# Mutating a nanobody against a Shewanella DUF5666 protein

Our target was a DUF5666 domain-containing protein from an unclassified Shewanella.

Target sequence: MKKLIKNTAIIITSSLIYLSSSAIAAEIEGVISSVDNQQQTIEIHNTKLLVDNRTRIENSRMNFSDLRPGMYVEVDYIYLNNKLVATEIDLDD

Starting nanobody, numbered sequentially and not by an antibody scheme: QVQLVESGGGLVQAGGSLRLSCAASGSNISFFLMGWYRQAPGKQRELVAAITSSGNTFYADSVKGRFTLSRDNAKNTVYLQMNSLKPEDTAVYYCNVVSRGDYWGQGTQVTVSS

All the structures and binding effects you will see were computed, and would need confirming by experiment.

## Round 1: T57I

We began in the nanobody's CDR2, where Thr57 hydrogen-bonded to target Arg54. T57I yielded a binder predicted to grip far less firmly than the starting design, our incumbent. No reliable pose emerged, perhaps because this spot suited a small polar side chain better than a greasy one.

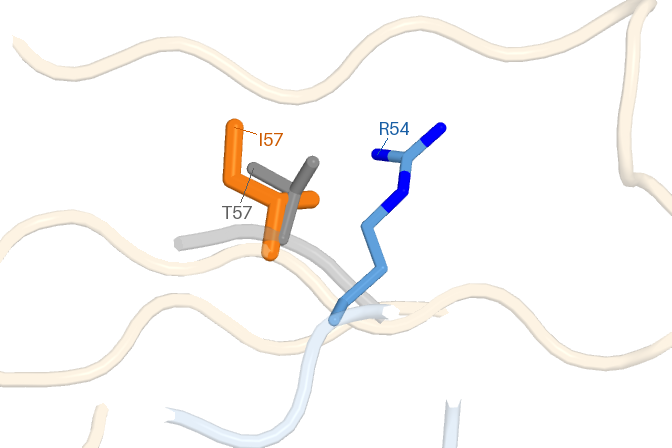
T57I near target Arg54, with the old side chain gray, the new one orange and target residues blue. Dashes in these pictures mark polar contacts in a single prediction; the text counts only contacts that most of the models share.

## Round 2: F31V and F58L

Nanobody Phe31, in CDR1, had no stable contact, while Phe58, in CDR2, lay against target Asp52, Arg54, Ile78, Val85 and Thr87. Versus the incumbent, F31V with F58L was predicted to bind much worse. The complex never settled. Leucine may have covered that broad patch poorly, though we could not separate the mutations.

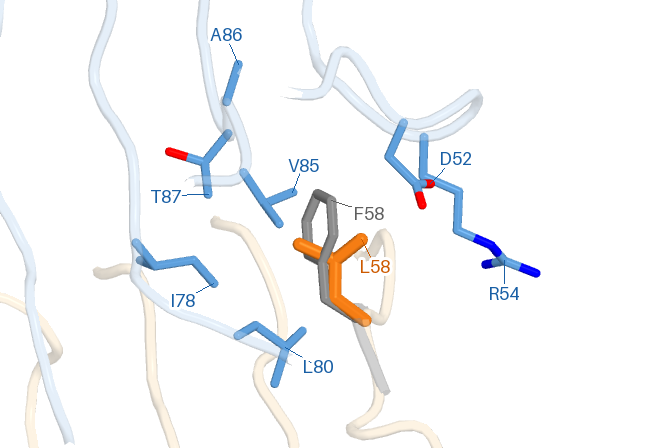
F58L with target Asp52, Arg54, Ile78, Val85 and Thr87.

## Round 3: R100N

Arg100, in the nanobody's CDR3, only grazed target Ser22. R100N had a consequence for predicted complex formation: a large loss. The variant had no convincing placement, which so faint a contact could hardly explain.

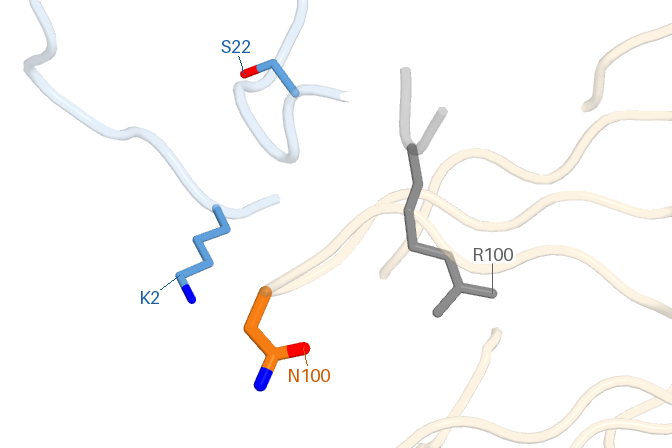
R100N near target Lys2 and Ser22.

## Round 4: F58Y and D102N

F58Y added a hydroxyl to the nanobody ring lying on target Arg54 and Ile78, and D102N neutralized a CDR3 aspartate with no lasting contact. The variant's predicted affinity rose above the incumbent's, and we carried both mutations forward.

Tyr58 kept target Arg54, Ile78, Val85 and Thr87 but left Asp52, while Asn102 reached target Ser21. Nanobody Asn56 now leaned on Arg54, although Thr57 lost its hydrogen bond there. Retaining the ring probably preserved the packing, but either mutation could have supplied the gain.

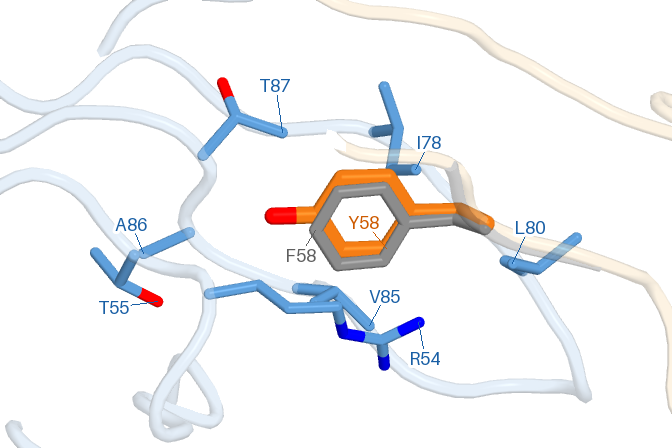
F58Y with target Arg54, Ile78, Val85 and Thr87.

## Round 5: Y58Q and N102D

Next, Y58Q removed that ring from its patch, and N102D restored the nanobody's aspartate where asparagine had met target Ser21. Together they left a much weaker predicted binder, with no dependable pose. Since the starting design had docked with Asp102, flexible, polar glutamine was the likelier cause.

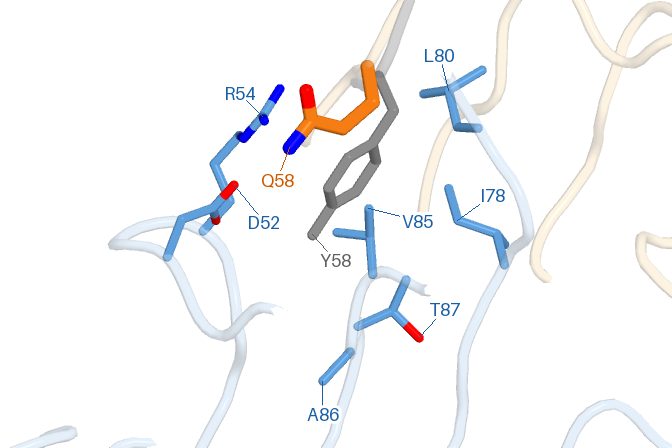
Y58Q with target Arg54, Ile78, Val85 and Thr87.

## Round 6: Y103Q

Tyr103, in the nanobody's CDR3, rested on target Leu19 and Ser20. Y103Q yielded a binder expected to grip about as firmly as the incumbent, which stayed. The pose shifted and Gln103 found no steady partner, suggesting that the tyrosine's contacts were dispensable.

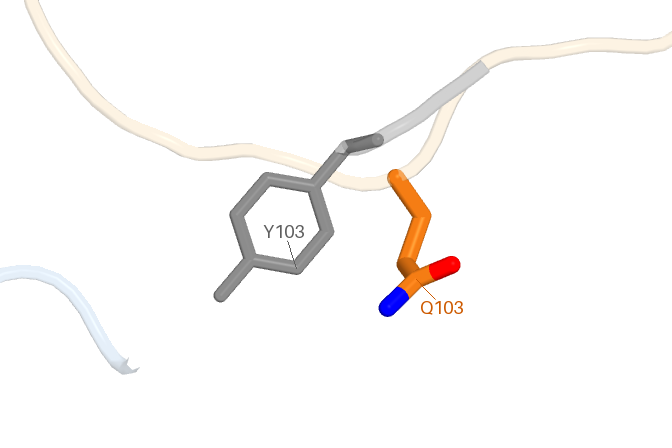
Y103Q, with no target residue close enough to draw.

## Round 7: A50Q and Y103F

A50Q enlarged a nanobody CDR2 residue that brushed target Ile78, and Y103F took the hydroxyl off the ring beside target Leu19 and Ser20. Versus the incumbent, the pair bound far worse in the prediction, without a credible pose. Position 103 had just tolerated a bigger change, so I suspected crowding by Gln50.

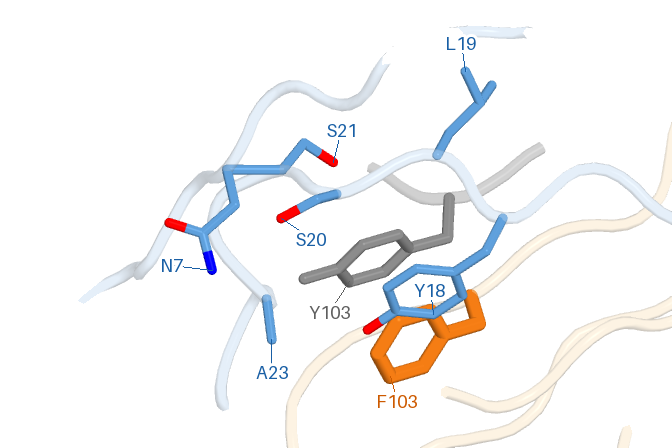
Y103F near target Tyr18, Leu19, Ser20 and Ser21.

## Round 8: L33P

Leu33, in the nanobody's CDR1, lightly touched target Ile78 and Thr87. For predicted complex formation, L33P meant a loss. Pro33 held no stable contact and the pose moved, bringing nanobody Thr52 onto target Thr87. Proline may have distorted the backbone as well as shortening the side chain's reach.

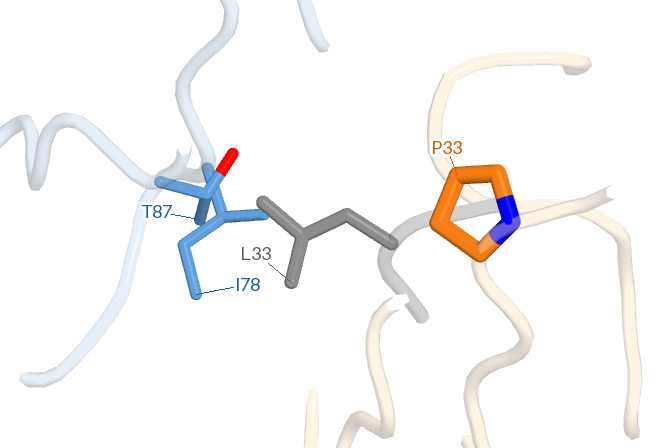
L33P with target Ile78 and Thr87.

## Round 9: R100N

We met R100N again, now in an incumbent whose Arg100 had no persistent target contact. The variant's predicted affinity sank far below the incumbent's, again without a trustworthy pose. Contacts offered no explanation; arginine might have mattered through its charge or the loop's shape.

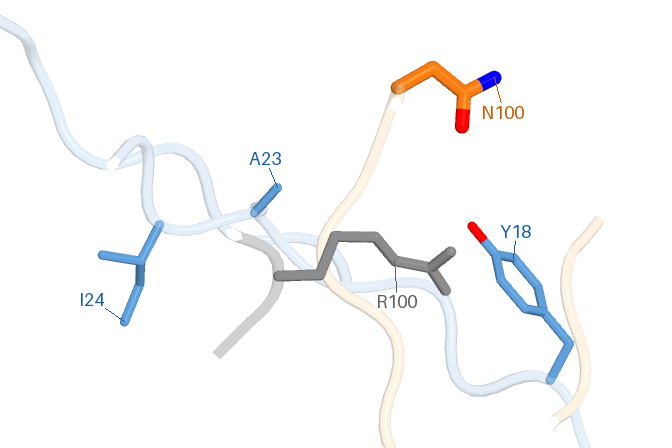
R100N near target Tyr18, Ala23 and Ile24.

## Round 10: A50W and Y59I

In the nanobody's CDR2, Ala50 skimmed target Ile78, and the backbone of Tyr59 hydrogen-bonded to target Asn81. A50W with Y59I left a far weaker binder in the model. No clear pose formed. Tryptophan plausibly lacked room, echoing A50Q, but neither replacement of Ala50 was tested alone.

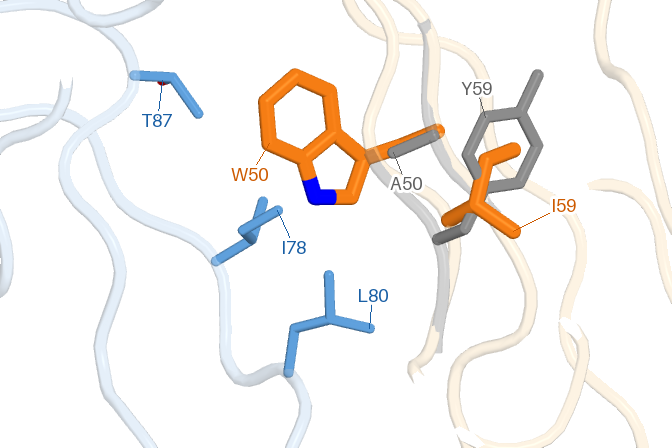
A50W and Y59I, with target Ile78, Leu80 and Thr87.

## Round 11: Y58E

Here nanobody Tyr58, covering target Arg54, Ile78, Val85 and Thr87, changed by itself. Y58E yielded a binder predicted to grip much less firmly than the incumbent. You might have expected a salt bridge to Arg54, but no reliable complex appeared. The hydrophobic part of the patch apparently favored a ring over a charge.

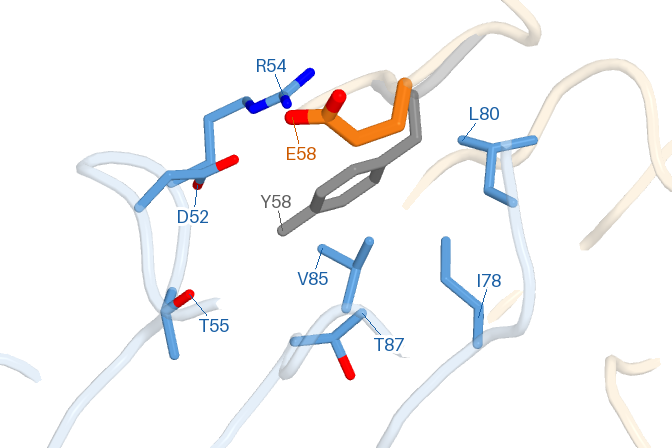
Y58E with target Arg54, Ile78, Val85 and Thr87.

## Round 12: Y59E and Y103D

Y59E and Y103D put acids in place of two nanobody tyrosines, the first bonded through its backbone to target Asn81, the second lying on target Leu19 and Ser20. Versus the incumbent, predicted binding was worse. Glu59 kept the backbone bond, Asp103 had no stable partner, and the pose shifted. Since Gln103 had lost the same contacts harmlessly, the added charge or the missing ring at 59 seemed more likely responsible.

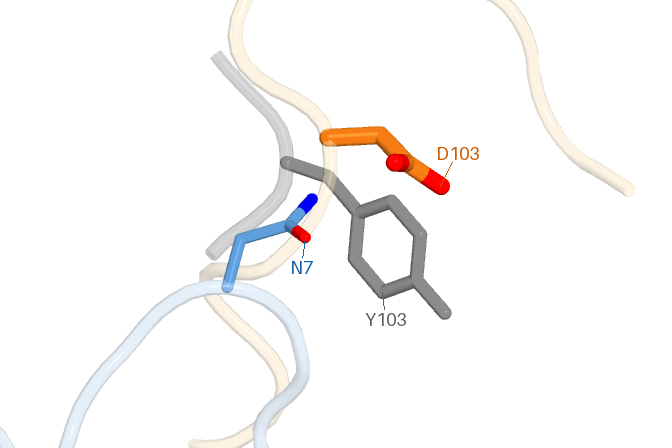
Y103D near target Asn7.

## Round 13: V98F

Val98, in the nanobody's CDR3, only just reached target Ile24 and Ile78. For predicted complex formation, V98F brought a gain, and it joined the incumbent.

Phe98 settled on target Ala25 and Ala26, whose small side chains presumably left space for a flat ring. The pose shifted, adding contacts from nanobody Tyr37 to target Ile24, Thr52 to target Thr87, and Tyr58 to target Leu80. The benefit therefore seemed to spread across the interface.

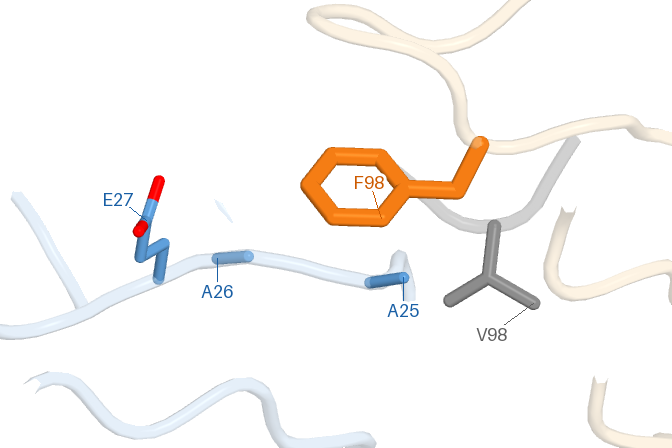
V98F with target Ala25, Ala26 and Glu27.

## Round 14: Y58P

Nanobody Tyr58 now spanned target Arg54, Ile78, Leu80, Val85 and Thr87. The Y58P variant's computed affinity fell far below the incumbent's. It had no settled pose; proline probably could not cover the patch, and may have bent the backbone too.

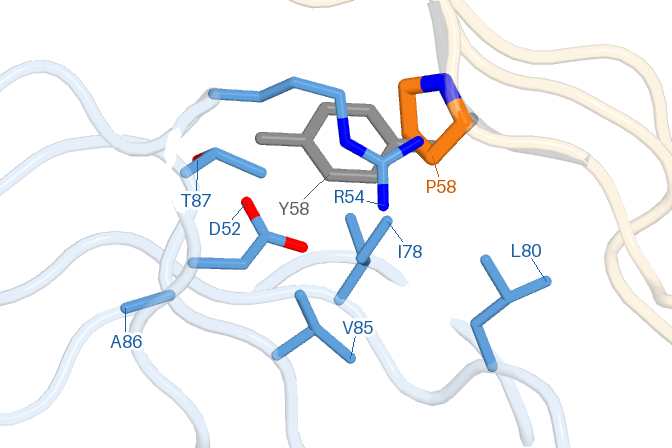
Y58P with target Arg54, Ile78, Leu80, Val85 and Thr87.

## Round 15: T52N and F98W

Nanobody Thr52, in CDR2, sat against target Thr87, and Phe98 against target Ala25 and Ala26. T52N with F98W left an about equally good predicted binder, so the incumbent stayed.

Asn52 hydrogen-bonded to the target backbone at Arg54 and Thr87. Trp98 kept both alanines, reached target Glu27 and hydrogen-bonded to target Asp76. Why no gain? Perhaps the new bonds merely repaid the cost of stripping water from polar groups.

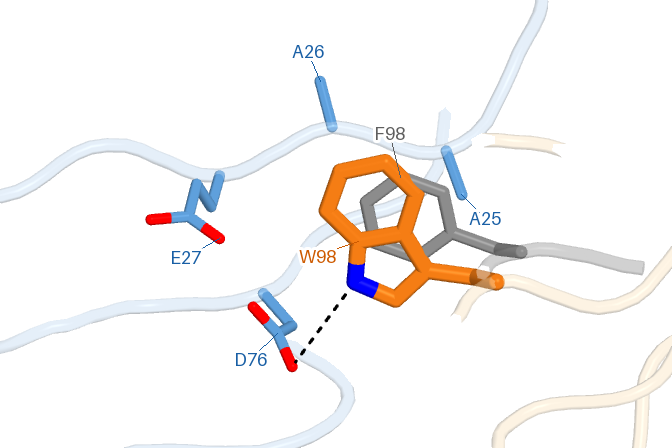
F98W with target Ala25, Ala26, Glu27 and Asp76.

## Round 16: L33F

Nanobody Leu33 now made glancing contact with target Ala25 and Ile78. L33F yielded a binder expected to grip far less firmly than the incumbent. Phe33 pressed on both residues, but nanobody Tyr59 lost its backbone bond to target Asn81, and Asn102 came off target Ile24. The extra bulk may have pried those contacts apart.

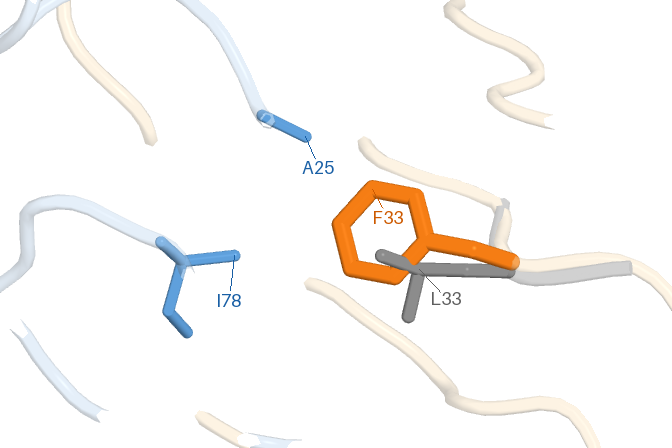
L33F with target Ala25 and Ile78.

## Round 17: N56L

Asn56, in the nanobody's CDR2, leaned on target Arg54 and hydrogen-bonded to its backbone. Versus the incumbent, N56L was predicted to bind much worse. Leu56 still touched Arg54 but made no hydrogen bond, and nanobody Thr52 left target Thr87. A hydrophobic group may have fitted this polar loop badly.

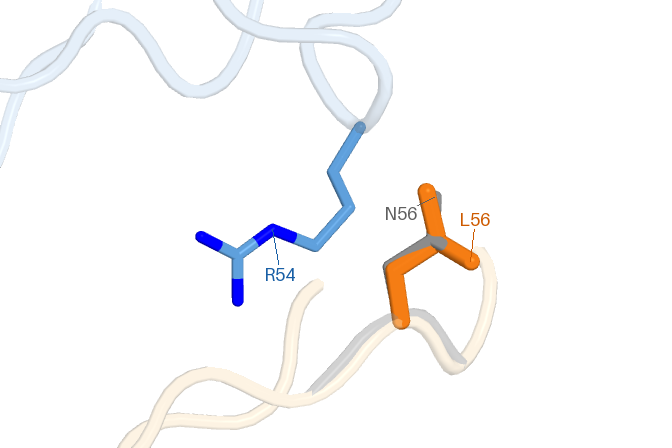
N56L beside target Arg54.

## Round 18: F98I

F98I replaced the nanobody ring on target Ala25 and Ala26 with a branched side chain. The consequence for predicted complex formation was a loss. Ile98 only brushed target Ala25 and Ile78, and the pose shifted. Nanobody Tyr58 lost target Leu80, Asn102 its bond to the target's Ala25 backbone, and Trp104 its contact with target Ile24. Like valine, isoleucine seemed to lack a ring's reach.

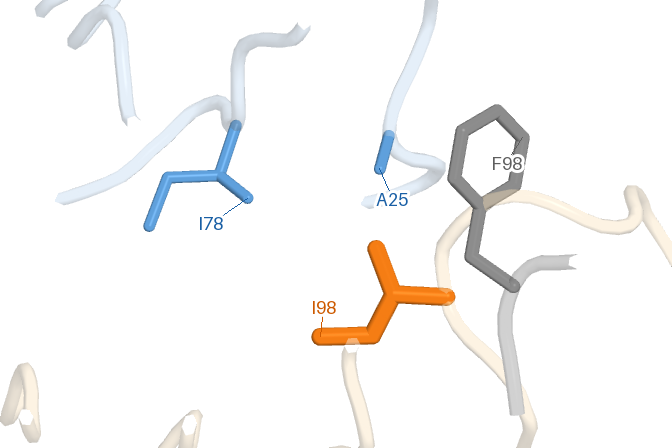
F98I with target Ala25 and Ile78.

## Round 19: N56S

N56S shortened the nanobody asparagine bonded to the backbone of target Arg54. The variant's predicted affinity stayed roughly level with the incumbent's, and we kept asparagine. Ser56 touched Arg54 without the hydrogen bond. Leucine's trouble, then, more likely came from its shape or greasiness than from losing that bond.

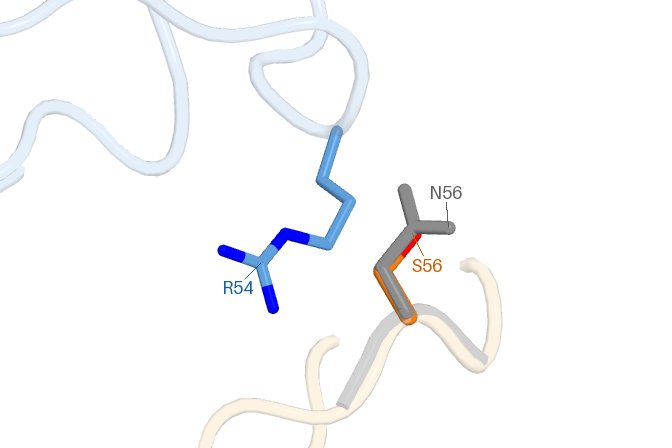
N56S beside target Arg54.

## What the predictions favored

The best design came from round 13 and carried F58Y, V98F and D102N. Its predicted binding was far better than at the start, though confidence in the modelled interface was only moderate.

Final sequence: QVQLVESGGGLVQAGGSLRLSCAASGSNISFFLMGWYRQAPGKQRELVAAITSSGNTYYADSVKGRFTLSRDNAKNTVYLQMNSLKPEDTAVYYCNVFSRGNYWGQGTQVTVSS

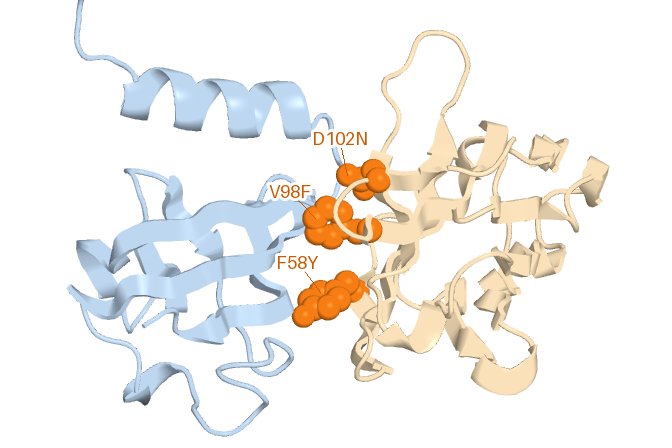
The final complex, with the target pale blue, the nanobody pale orange and the mutated side chains as orange spheres.

So what did this target want? The predictions favored two aromatic anchors on the nanobody: one at 58, over target Arg54, Ile78, Leu80, Val85 and Thr87, and one at 98, over target Ala25 and Ala26. Around them, nanobody Leu47 met target Ile78 and Leu80, Tyr59 and Asp61 bonded to target Asn81, and Tyr37, Asn102 and Trp104 gathered on target Ile24.

Beside target Arg54, the predictions preferred small polar residues, with asparagine or serine at nanobody position 56 and threonine at 57. They also favored keeping nanobody Leu33, Arg100 and, less certainly, Ala50. The things to avoid were losing either aromatic anchor, greasy replacements at 56 or 57, and extra bulk facing target Ile78.